# Designing a minibinder against adenosylcobinamide amidohydrolase

The site on this Sulfolobaceae adenosylcobinamide amidohydrolase posed a mixed chemical problem. A helix displaying tryptophan and methionine lay among loops rich in acidic and polar groups, so a binder had to cover greasy surface without stranding groups that prefer water. No assay was performed, and all structures and effects on binding here were model predictions.

Target sequence: MIKKVLRYSLDKQYITLSSTLYPEGISYVDNIVLVIVDKNYCNTNPWTDIMQYVNENSVAFMTASEKFIFEKYDGKIKIFLSAGIGESGEDAGCTINIGVFLDFSLNINGLVDLVRTVTEAKCGALRDLSLPYTGTASDAVAVGSLAGNEYFSGPSTELGKRIAKIVREKIKELLT

Starting binder: NDDKLYSKELVAFISSGMNRLVDAEDEDVDAAAEEIYEQAEGFSPRDQARVRRWMSPILRRRAAGDNFIYRV

A model of the two together, with the target as the first chain:
């Protein structure tokens, strides 16, 4: 059952690569849709539950968690996180969703490298908390940037270090 | 009137079509998709593209033999 739907404007379009239910593949994204469902949500076709809330420029996340943020850093970094103790509040293994949208000019390889950076930061956060897993089957990531040529955004780059630090710390904050 | 949003009619059409494709027998799924696309001809070209956008992932998962259940 859908409990709540929230929408956040990104204020501009980002070329976005995602593993979310929507969109499929690479898309221009200018808004985030968060669909909050019951912790027992189970569906063979979850797209019927999100389609009325998205447009061509949406990215859609689904969670049972009421703990989420959408925050801007350094004027150029927009981060969405939901990290998830479900309705009971006791299960630290619940879904972790991450959206990172950057006013930097990455190419597609740079977006893939950013997926790596964000995922490593998530796993680092879970390890910092001594949790025995690296995520759940429904974890999703979306990464977006302006069109450009920057090839790397891994944890050894200045950009990747900054993003990894924010994501790692904010996930721990939401889980504690 | 934001033309980026889907009409209620389009939402109902796409939802019904997706459920039909999820529930179809393997030998029927391609014929069901073609019937859905034929029924969509009354929509604008943009909305017809939207119909295909939502049906195509189901068709690919069916072709791959995925037994899919989404949980949060």
């Amino acid at each position: 059952m859908i409990k709540k739907v929230l929408r956040y404007s990104l204020d501009k379009q980002y070329i976005t690569l995602s593993s979310t239910l929507y969109p499929e593949g690479i898309s221009y994204v200018d808004n985030i849709v968060l669909v909050i469902v019951d912790k027992n949500y189970c569906n063979t076709n979850p797209w019927t539950d999100i389609m009325q809330y998205v447009n061509e420029n949406s990215v859609a996340f689904m969670t049972a968690s009421e703990k989420f943020i959408f925050e801007k850093y350094d004027g150029k970094i927009k981060i969405f996180l939901s990290a998830g103790i479900g309705e009971s509040g006791e299960d630290a293994g619940c879904t972790i969703n991450i959206g990172v949208f950057l006013d930097f000019s990455l190419n597609i390889n740079g977006l893939v490298d950013l997926v790596r950076t964000v995922t490593e930061a998530k796993c680092g956060a879970l390890r910092d908390l001594s949790l025995p897993y690296t995520g759940t089957a429904s974890d999703a990531v979306a990464v977006g940037s302006l069109a450009g040529n920057e090839y790397f955004s891994g944890p050894s780059t200045e950009l990747g270090k900054r993003i990894a630090k924010i994501v790692r710390e904010k996930i721990k904050e939401l889980l504690t | 009137n934001d033309d980026k949003l889907y009409s209620k009619e389009l939402v109902a059409f796409i939802s019904s079509g997706m459920n039909r494709l999820v529930d179809a027998e393997d030998e029927d799924v391609d014929a069901a998709a073609e019937e859905i696309y034929e029924q969509a001809e009354g929509f604008s070209p943009r909305d017809q593209a939207r119909v295909r956008r939502w049906m195509s992932p189901i068709l690919r998962r069916r072709a791959a033999g995925d037994n899919f259940i989404y949980r949060v």

The 72-residue binder met the target with its first and third helices and both terminal loops. Each variant was built on the best design so far, the working design, and compared with it.

## Leucine in place of Ile14, tryptophan in place of Arg61

Predicted binding deteriorated with Leu14 and Trp61. Ile14 had rested against target Met51, and Arg61 against target Trp47. The variant could not be placed reliably, so its contacts offered no explanation, and both mutations were dropped.

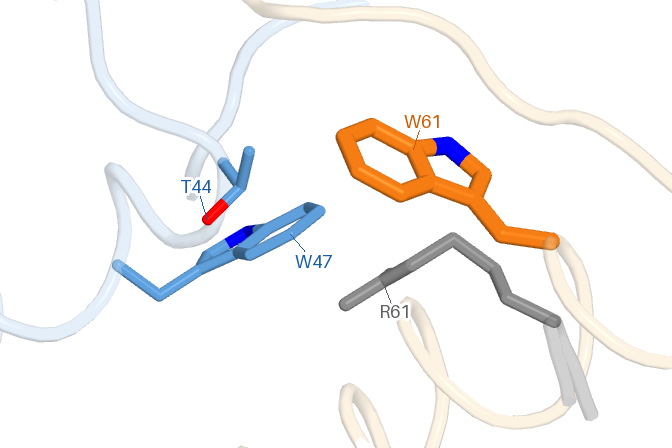
Tryptophan in place of binder Arg61 near target Thr44 and Trp47, with the old side chain gray, the new one orange and target residues blue. These views use one predicted model apiece and draw its polar contacts as dashes; the discussion ignores those that don't recur across predictions.

## Isoleucine in place of Arg50, glutamate in place of Tyr70

Predicted affinity for the Ile50/Glu70 variant went down, again without a trustworthy pose. Arg50 had paired with target Glu56, while Tyr70 had nestled among target Leu21, Tyr41, Pro46, Met62 and Ser138. Removing a salt bridge or putting charge into that largely nonpolar pocket could each have been costly.

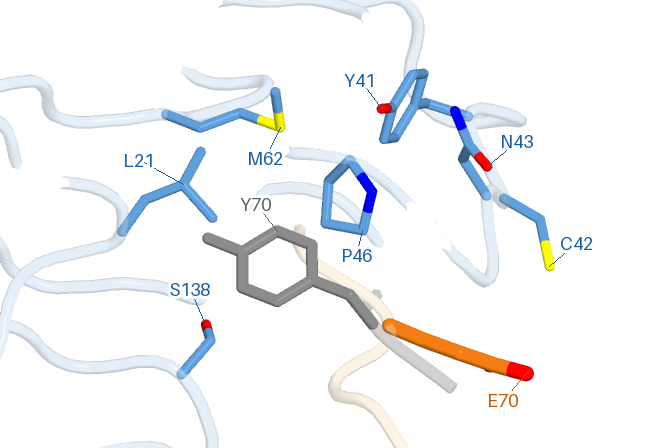
Glutamate in place of binder Tyr70, with target Leu21, Tyr41, Asn43, Pro46 and Met62.

## Glutamate in place of Lys4, isoleucine in place of Val22 and Pro57, tyrosine in place of Trp54

In the model, Glu4, Ile22, Tyr54 and Ile57 left the binder far better at binding. Pro57 had only grazed target Glu24, whereas Ile57 packed on target Trp47. Removing a proline may also have steadied the third helix. Tyr54 kept tryptophan's contacts with target Trp47 and Met51 but lost those with target Tyr22 and Val54. Ile22 still met target Asn45, and Glu4 gave up lysine's salt bridge to target Asp30. No mutation could be credited alone, and all four entered the working design.

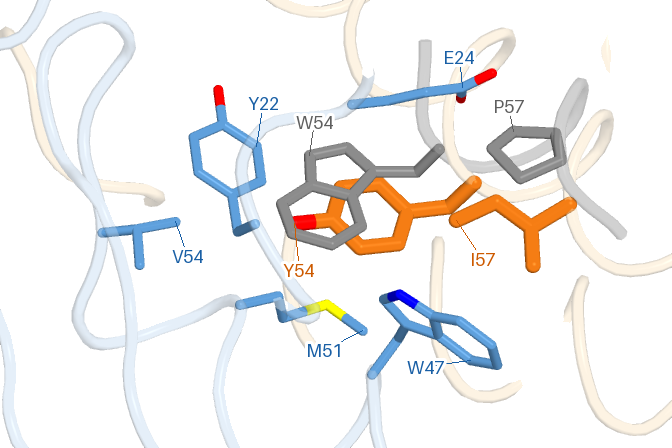
Tyrosine in place of binder Trp54 and isoleucine in place of Pro57, with target Tyr22, Glu24, Trp47, Met51 and Val54.

## Phenylalanine in place of Tyr70 and Val72

Modelled binding deteriorated sharply with Phe70 and Phe72. Phe72 reached target Leu21 and Ser138 and formed new backbone hydrogen bonds. Phe70 kept the backbone bond to target Asn43 but moved away from target Tyr41 and Met62 toward Thr44 and Trp47. These contacts did not explain so large a loss, and the pair was discarded.

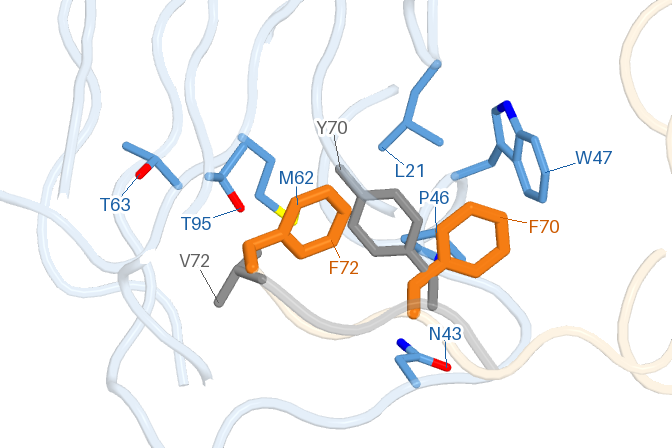
Phenylalanine in place of binder Tyr70 and Val72, with target Leu21, Asn43, Pro46, Trp47 and Met62.

## Serine in place of Asp2, phenylalanine in place of Val72

Predicted affinity for the Ser2/Phe72 variant went up, and it became the working design. Position 2 made no lasting contact before or after. Phe72 retained valine's contacts with target Tyr41, Met62 and Thr63 and added target Leu21, Pro46 and Ser138, while its backbone hydrogen-bonded to target Ala64, Gly93 and Thr95. The larger ring plausibly filled this pocket better. By inference, the previous variant had suffered from losing Tyr70's hydroxyl, although Ser2 also distinguished the two.

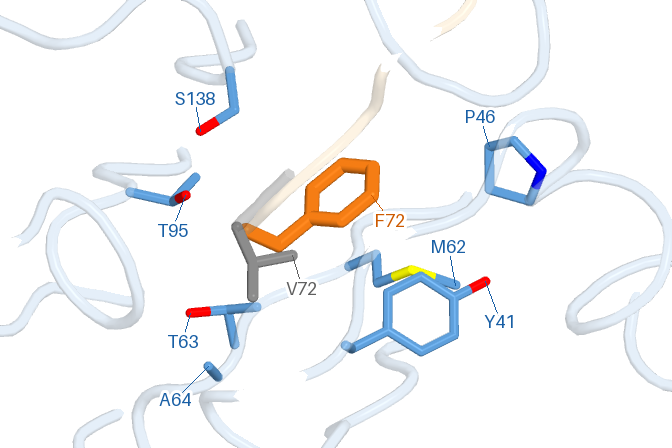
Phenylalanine in place of binder Val72, with target Tyr41, Pro46, Met62, Thr63, Ala64, Thr95 and Ser138.

## Threonine in place of Met18, lysine in place of Arg53

Thr18 and Lys53 appeared to leave the modelled binder much worse at binding. Thr18 hydrogen-bonded to target Asn45 but no longer covered target Trp47 as methionine had. Lys53 still touched target Tyr22 but, despite its positive charge, lost arginine's salt bridge to target Glu56. Either loss might have mattered, and neither mutation was kept.

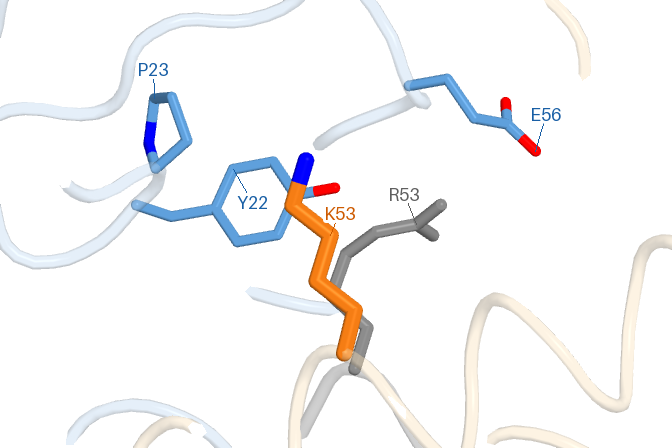
Lysine in place of binder Arg53, with target Tyr22, Pro23 and Glu56.

## Methionine in place of Val11, threonine in place of Tyr70

Computed binding deteriorated greatly with Met11 and Thr70. Met11 kept valine's contact with target Met51 and added Gln52. Tyr70 had lain across target Thr44, Pro46 and Trp47 with a backbone bond to target Asn43, whereas little Thr70 only skimmed that loop. The missing ring seemed the likelier cause.

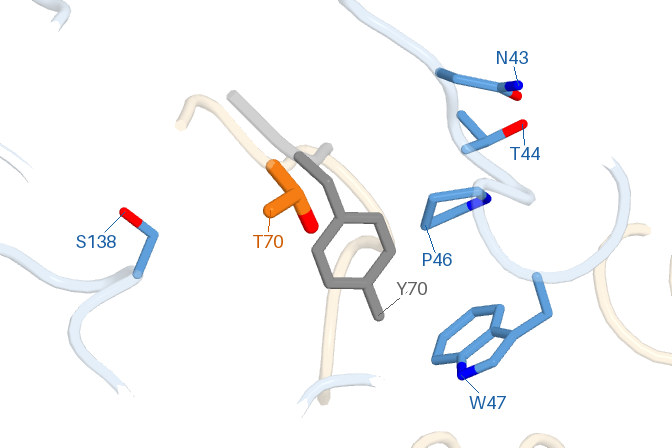
Threonine in place of binder Tyr70, with target Asn43, Thr44, Pro46, Trp47 and Ser138.

## Proline in place of Tyr6, threonine in place of Ile69

Predicted affinity for the Pro6/Thr69 variant went up, and both mutations were carried forward. Pro6 largely gave up tyrosine's contact with target Met51, and Thr69 was as peripheral as isoleucine had been. Nearby, however, binder Leu5 gained packing on target Tyr53, and binder Ser2 a hydrogen bond to target Asn57. Proline restricts the backbone and may have organized the N-terminal loop, though its effect was not isolated.

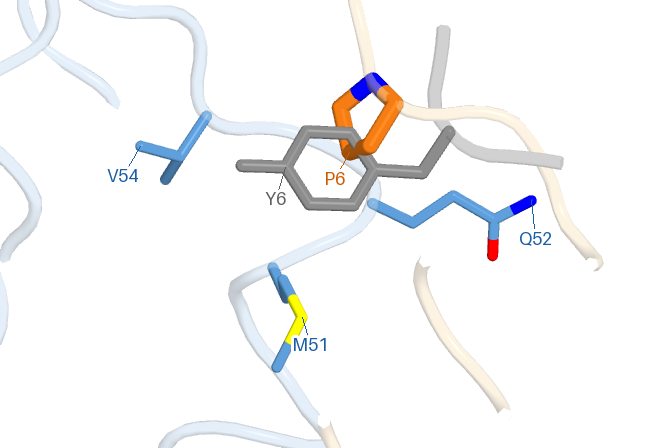
Proline in place of binder Tyr6, with target Met51, Gln52 and Val54.

## Phenylalanine in place of Tyr54, glutamate in place of Arg71

In the model, Phe54 and Glu71 left the binder far worse at binding. Position 54 still packed on target Tyr22, Trp47 and Met51, and position 71 on target Cys42, so local contacts did not explain the result. The missing hydroxyl or the charge reversal beside an acidic target could have contributed.

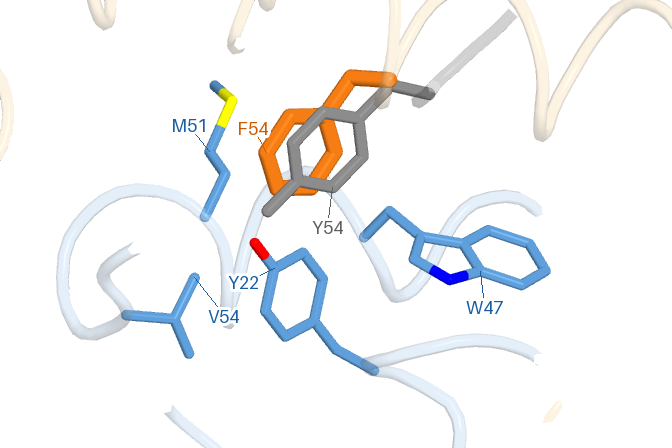
Phenylalanine in place of binder Tyr54, with target Tyr22, Trp47, Met51 and Val54.

## Glutamate in place of Asp3, valine in place of Ile14 and Ile57, glutamine in place of Arg71

Predicted binding deteriorated severely with Glu3, Val14, Val57 and Gln71. Glu3 escaped aspartate's proximity to the like-charged target Asp30, and Gln71 added a backbone bond to target Ser138. The valines still touched target Met51 and Trp47 respectively, but Val57 lost target Glu24, and binder Ile58 slipped off target Trp47. Thinner packing was one possible cause, and all four were dropped.

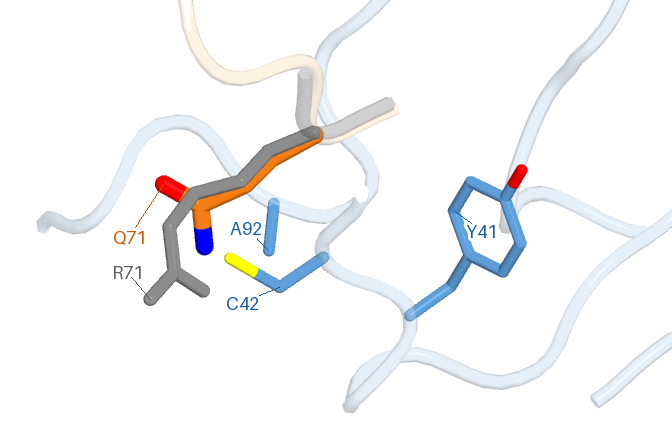
Glutamine in place of binder Arg71, with target Tyr41, Cys42 and Ala92.

## Serine in place of Leu5, tryptophan in place of Ile14, phenylalanine in place of Tyr54, isoleucine in place of Tyr70

Predicted affinity for the Ser5/Trp14/Phe54/Ile70 variant fell steeply, and the binder shifted on the target. Ser5 abandoned leucine's packing on target Tyr53, Val54 and Asn55. Trp14 added target Thr48, Phe54 added target Ile50 and Val54, and Ile70 moved off target Trp47 toward Leu21 and Met62. The new contacts evidently did not compensate, but no single culprit emerged.

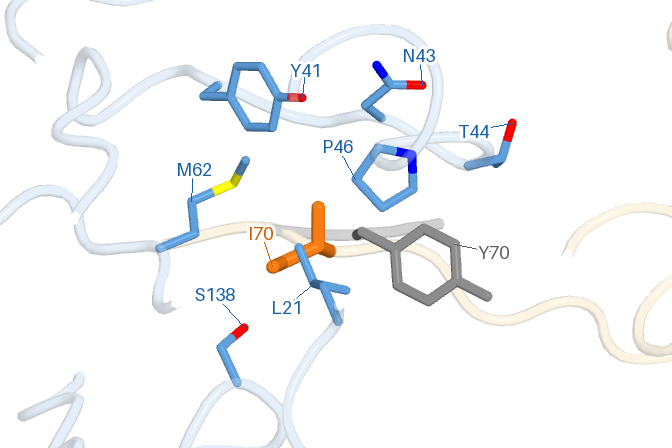
Isoleucine in place of binder Tyr70, with target Leu21, Tyr41, Asn43, Pro46 and Met62.

## Leucine in place of Glu4, valine in place of Arg53

Leu4 and Val53 appeared to make the modelled binder a much poorer partner. Position 4 hardly met the target in either form. Arg53 had hydrogen-bonded to target Tyr22 and paired with target Glu56, while Val53 merely leaned on target Glu24. As with lysine, the loss suggested a need for arginine's reach and its guanidinium group.

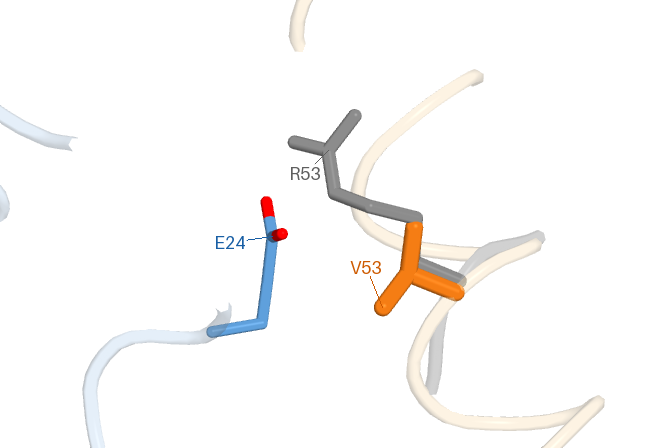
Valine in place of binder Arg53 near target Glu24, with the old binder superimposed on the new pose.

## Tyrosine in place of Ile22, leucine in place of Arg53, Phe68 and Tyr70

Computed binding deteriorated heavily with Tyr22, Leu53, Leu68 and Leu70 in the binder. Tyr22 traded packing on target Asn45 for a hydrogen bond to target Thr44. Leu53 touched target Tyr22 but could form neither of arginine's polar bonds. Leu68 loosened from target Thr44, and Leu70 kept target Pro46 but lost Thr44 and Trp47. Several losses probably added up.

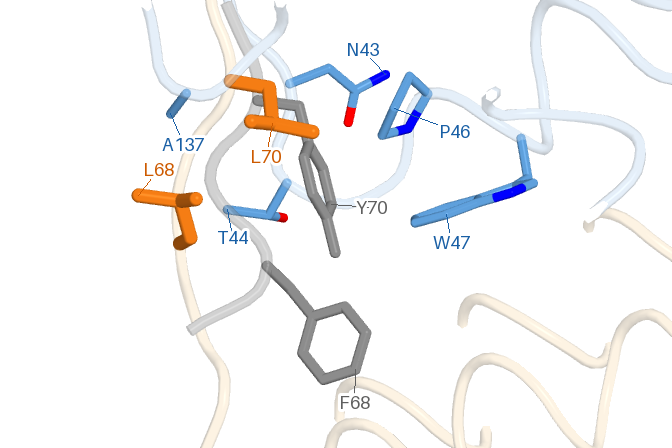
Leucine in place of binder Phe68 and Tyr70, with target Asn43, Thr44, Pro46, Trp47 and Ala137.

## Glutamine in place of Val11, tryptophan in place of Arg46

Predicted affinity for the Gln11/Trp46 variant went far down. Gln11 met target Met51 and Gln52 as valine had, but brought a polar amide against the methionine. Trp46 still touched target Glu56 without arginine's salt bridge. Both were plausibly poorer chemical matches for unchanged neighbors.

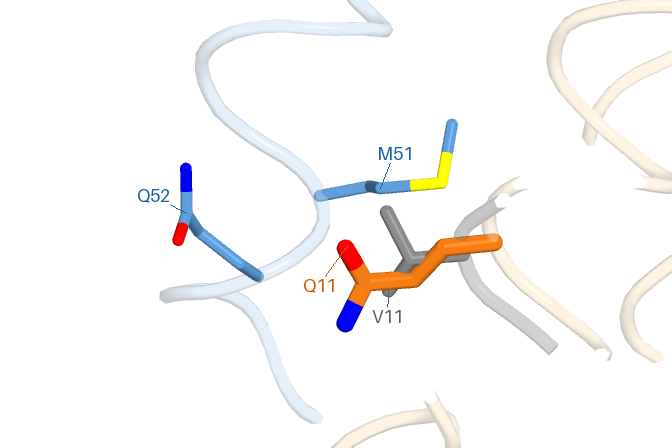
Glutamine in place of binder Val11, with target Met51 and Gln52.

## Glycine in place of Asp3, lysine in place of Arg60

In the model, Gly3 and Lys60 left the binder about as good at binding as before. Gly3 removed the like charge near target Asp30, while Lys60 lost arginine's salt bridge to target Glu24. The effects may have cancelled or both been small. The working design stayed unchanged.

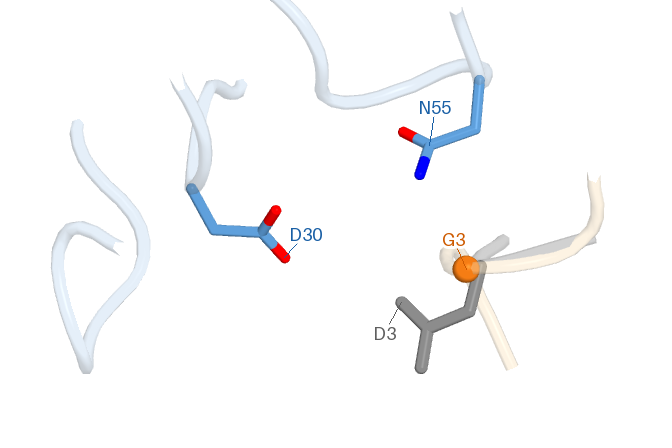
Glycine in place of binder Asp3, with target Asp30 and Asn55.

## Leucine in place of Asn19, glutamine in place of Arg53

Predicted binding deteriorated drastically with Leu19 and Gln53, and the pose moved. Leu19 exchanged a hydrogen bond to target Asn45 for packing on target Thr48. Gln53 only brushed target Glu24, losing both of arginine's partners. A neutral polar side chain apparently could not stand in for arginine either, although Leu19 may have shared the blame.

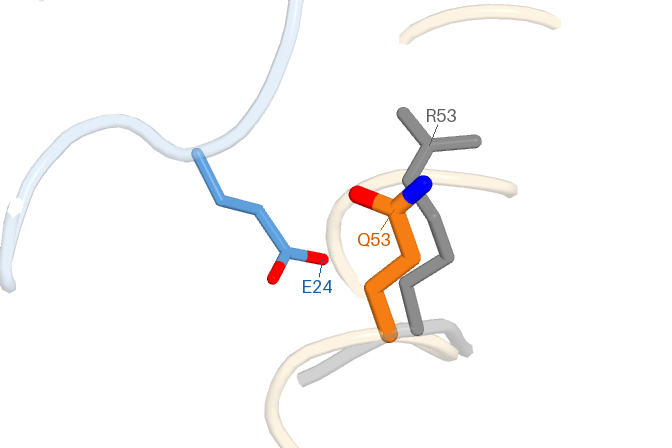
Glutamine in place of binder Arg53 near target Glu24, with the old binder superimposed on the new pose.

## Aspartate in place of Ser15, tyrosine in place of Arg46

Predicted affinity for the Asp15/Tyr46 variant dropped a long way. Asp15 hydrogen-bonded to target Thr48, which serine had simply touched, but Tyr46 lost hold of target Glu56. Binder Asn19 and Arg61 also lost their bonds to target Asn45 and Glu24. The new hydrogen bond seemingly could not repay those losses.

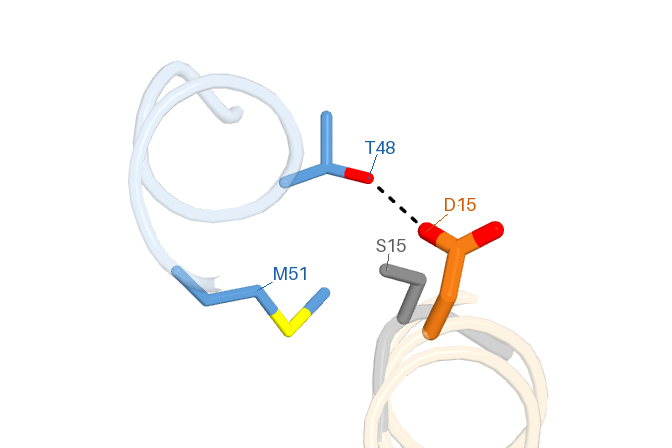
Aspartate in place of binder Ser15, with target Thr48 and Met51.

## Methionine in place of Arg46, alanine in place of Arg60

Met46 and Ala60 appeared to leave the modelled binder worse at binding. Neither kept a stable contact, so the arginines' salt bridges to target Glu56 and Glu24 disappeared. Binder Arg50 picked up target Glu56, which may have softened the loss, but the pair was not kept.

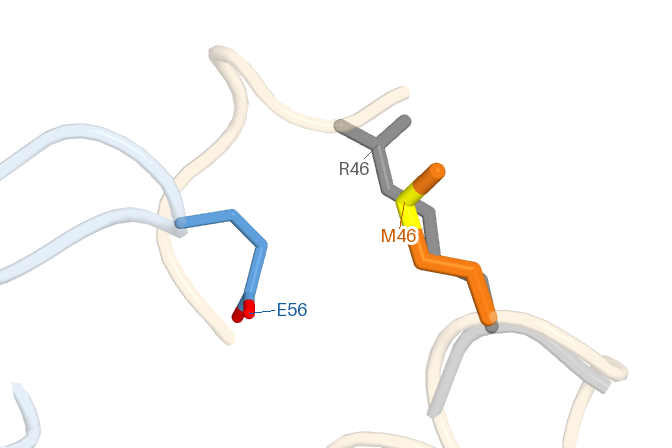
Methionine in place of binder Arg46, with target Glu56.

## What the target wanted from a binder

The best design was the one completed by Pro6 and Thr69, which also carried Ser2, Glu4, Ile22, Tyr54, Ile57 and Phe72. It was predicted to bind far better than the start, with a confidently modelled interface.

Final binder: NSDELPSKELVAFISSGMNRLIDAEDEDVDAAAEEIYEQAEGFSPRDQARVRRYMSIILRRRAAGDNFTYRF

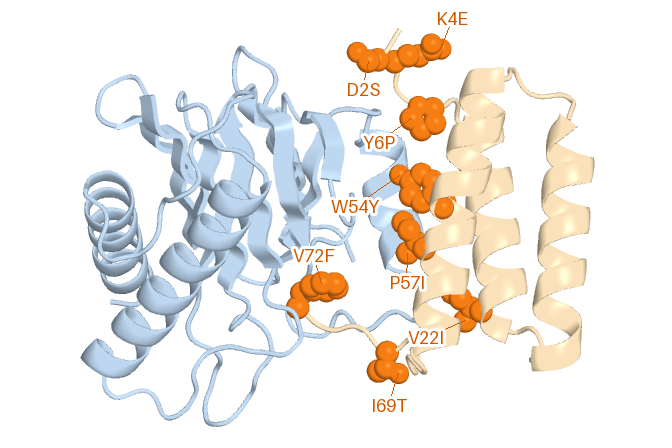
The final complex, with the target pale blue, the binder pale orange and side chains that differ from the start as orange spheres.

Because mutations always came in groups, these preferences were inferences. The predictions favored nonpolar cover for target Trp47 and Met51, supplied by binder Val11, Ile14, Met18, Ile57, Ile58 and the ring of Tyr54. In the binder's C-terminal loop they favored phenylalanine at 72, filling the pocket around target Tyr41 and Met62, and tyrosine at 70, lying over target Pro46. At the edges, binder Leu5 packed on target Tyr53, and binder Asn19 hydrogen-bonded to target Asn45.

The acidic rim favored arginine at binder positions 46 and 53, facing target Glu56. Binder Arg60 and Arg61 paired with target Glu24, though lysine seemed tolerable at 60. The predictions argued against replacing Arg46, Arg53, Arg71 or Tyr70, exchanging Tyr54 for phenylalanine, or shrinking the side chains over target Trp47 and Met51.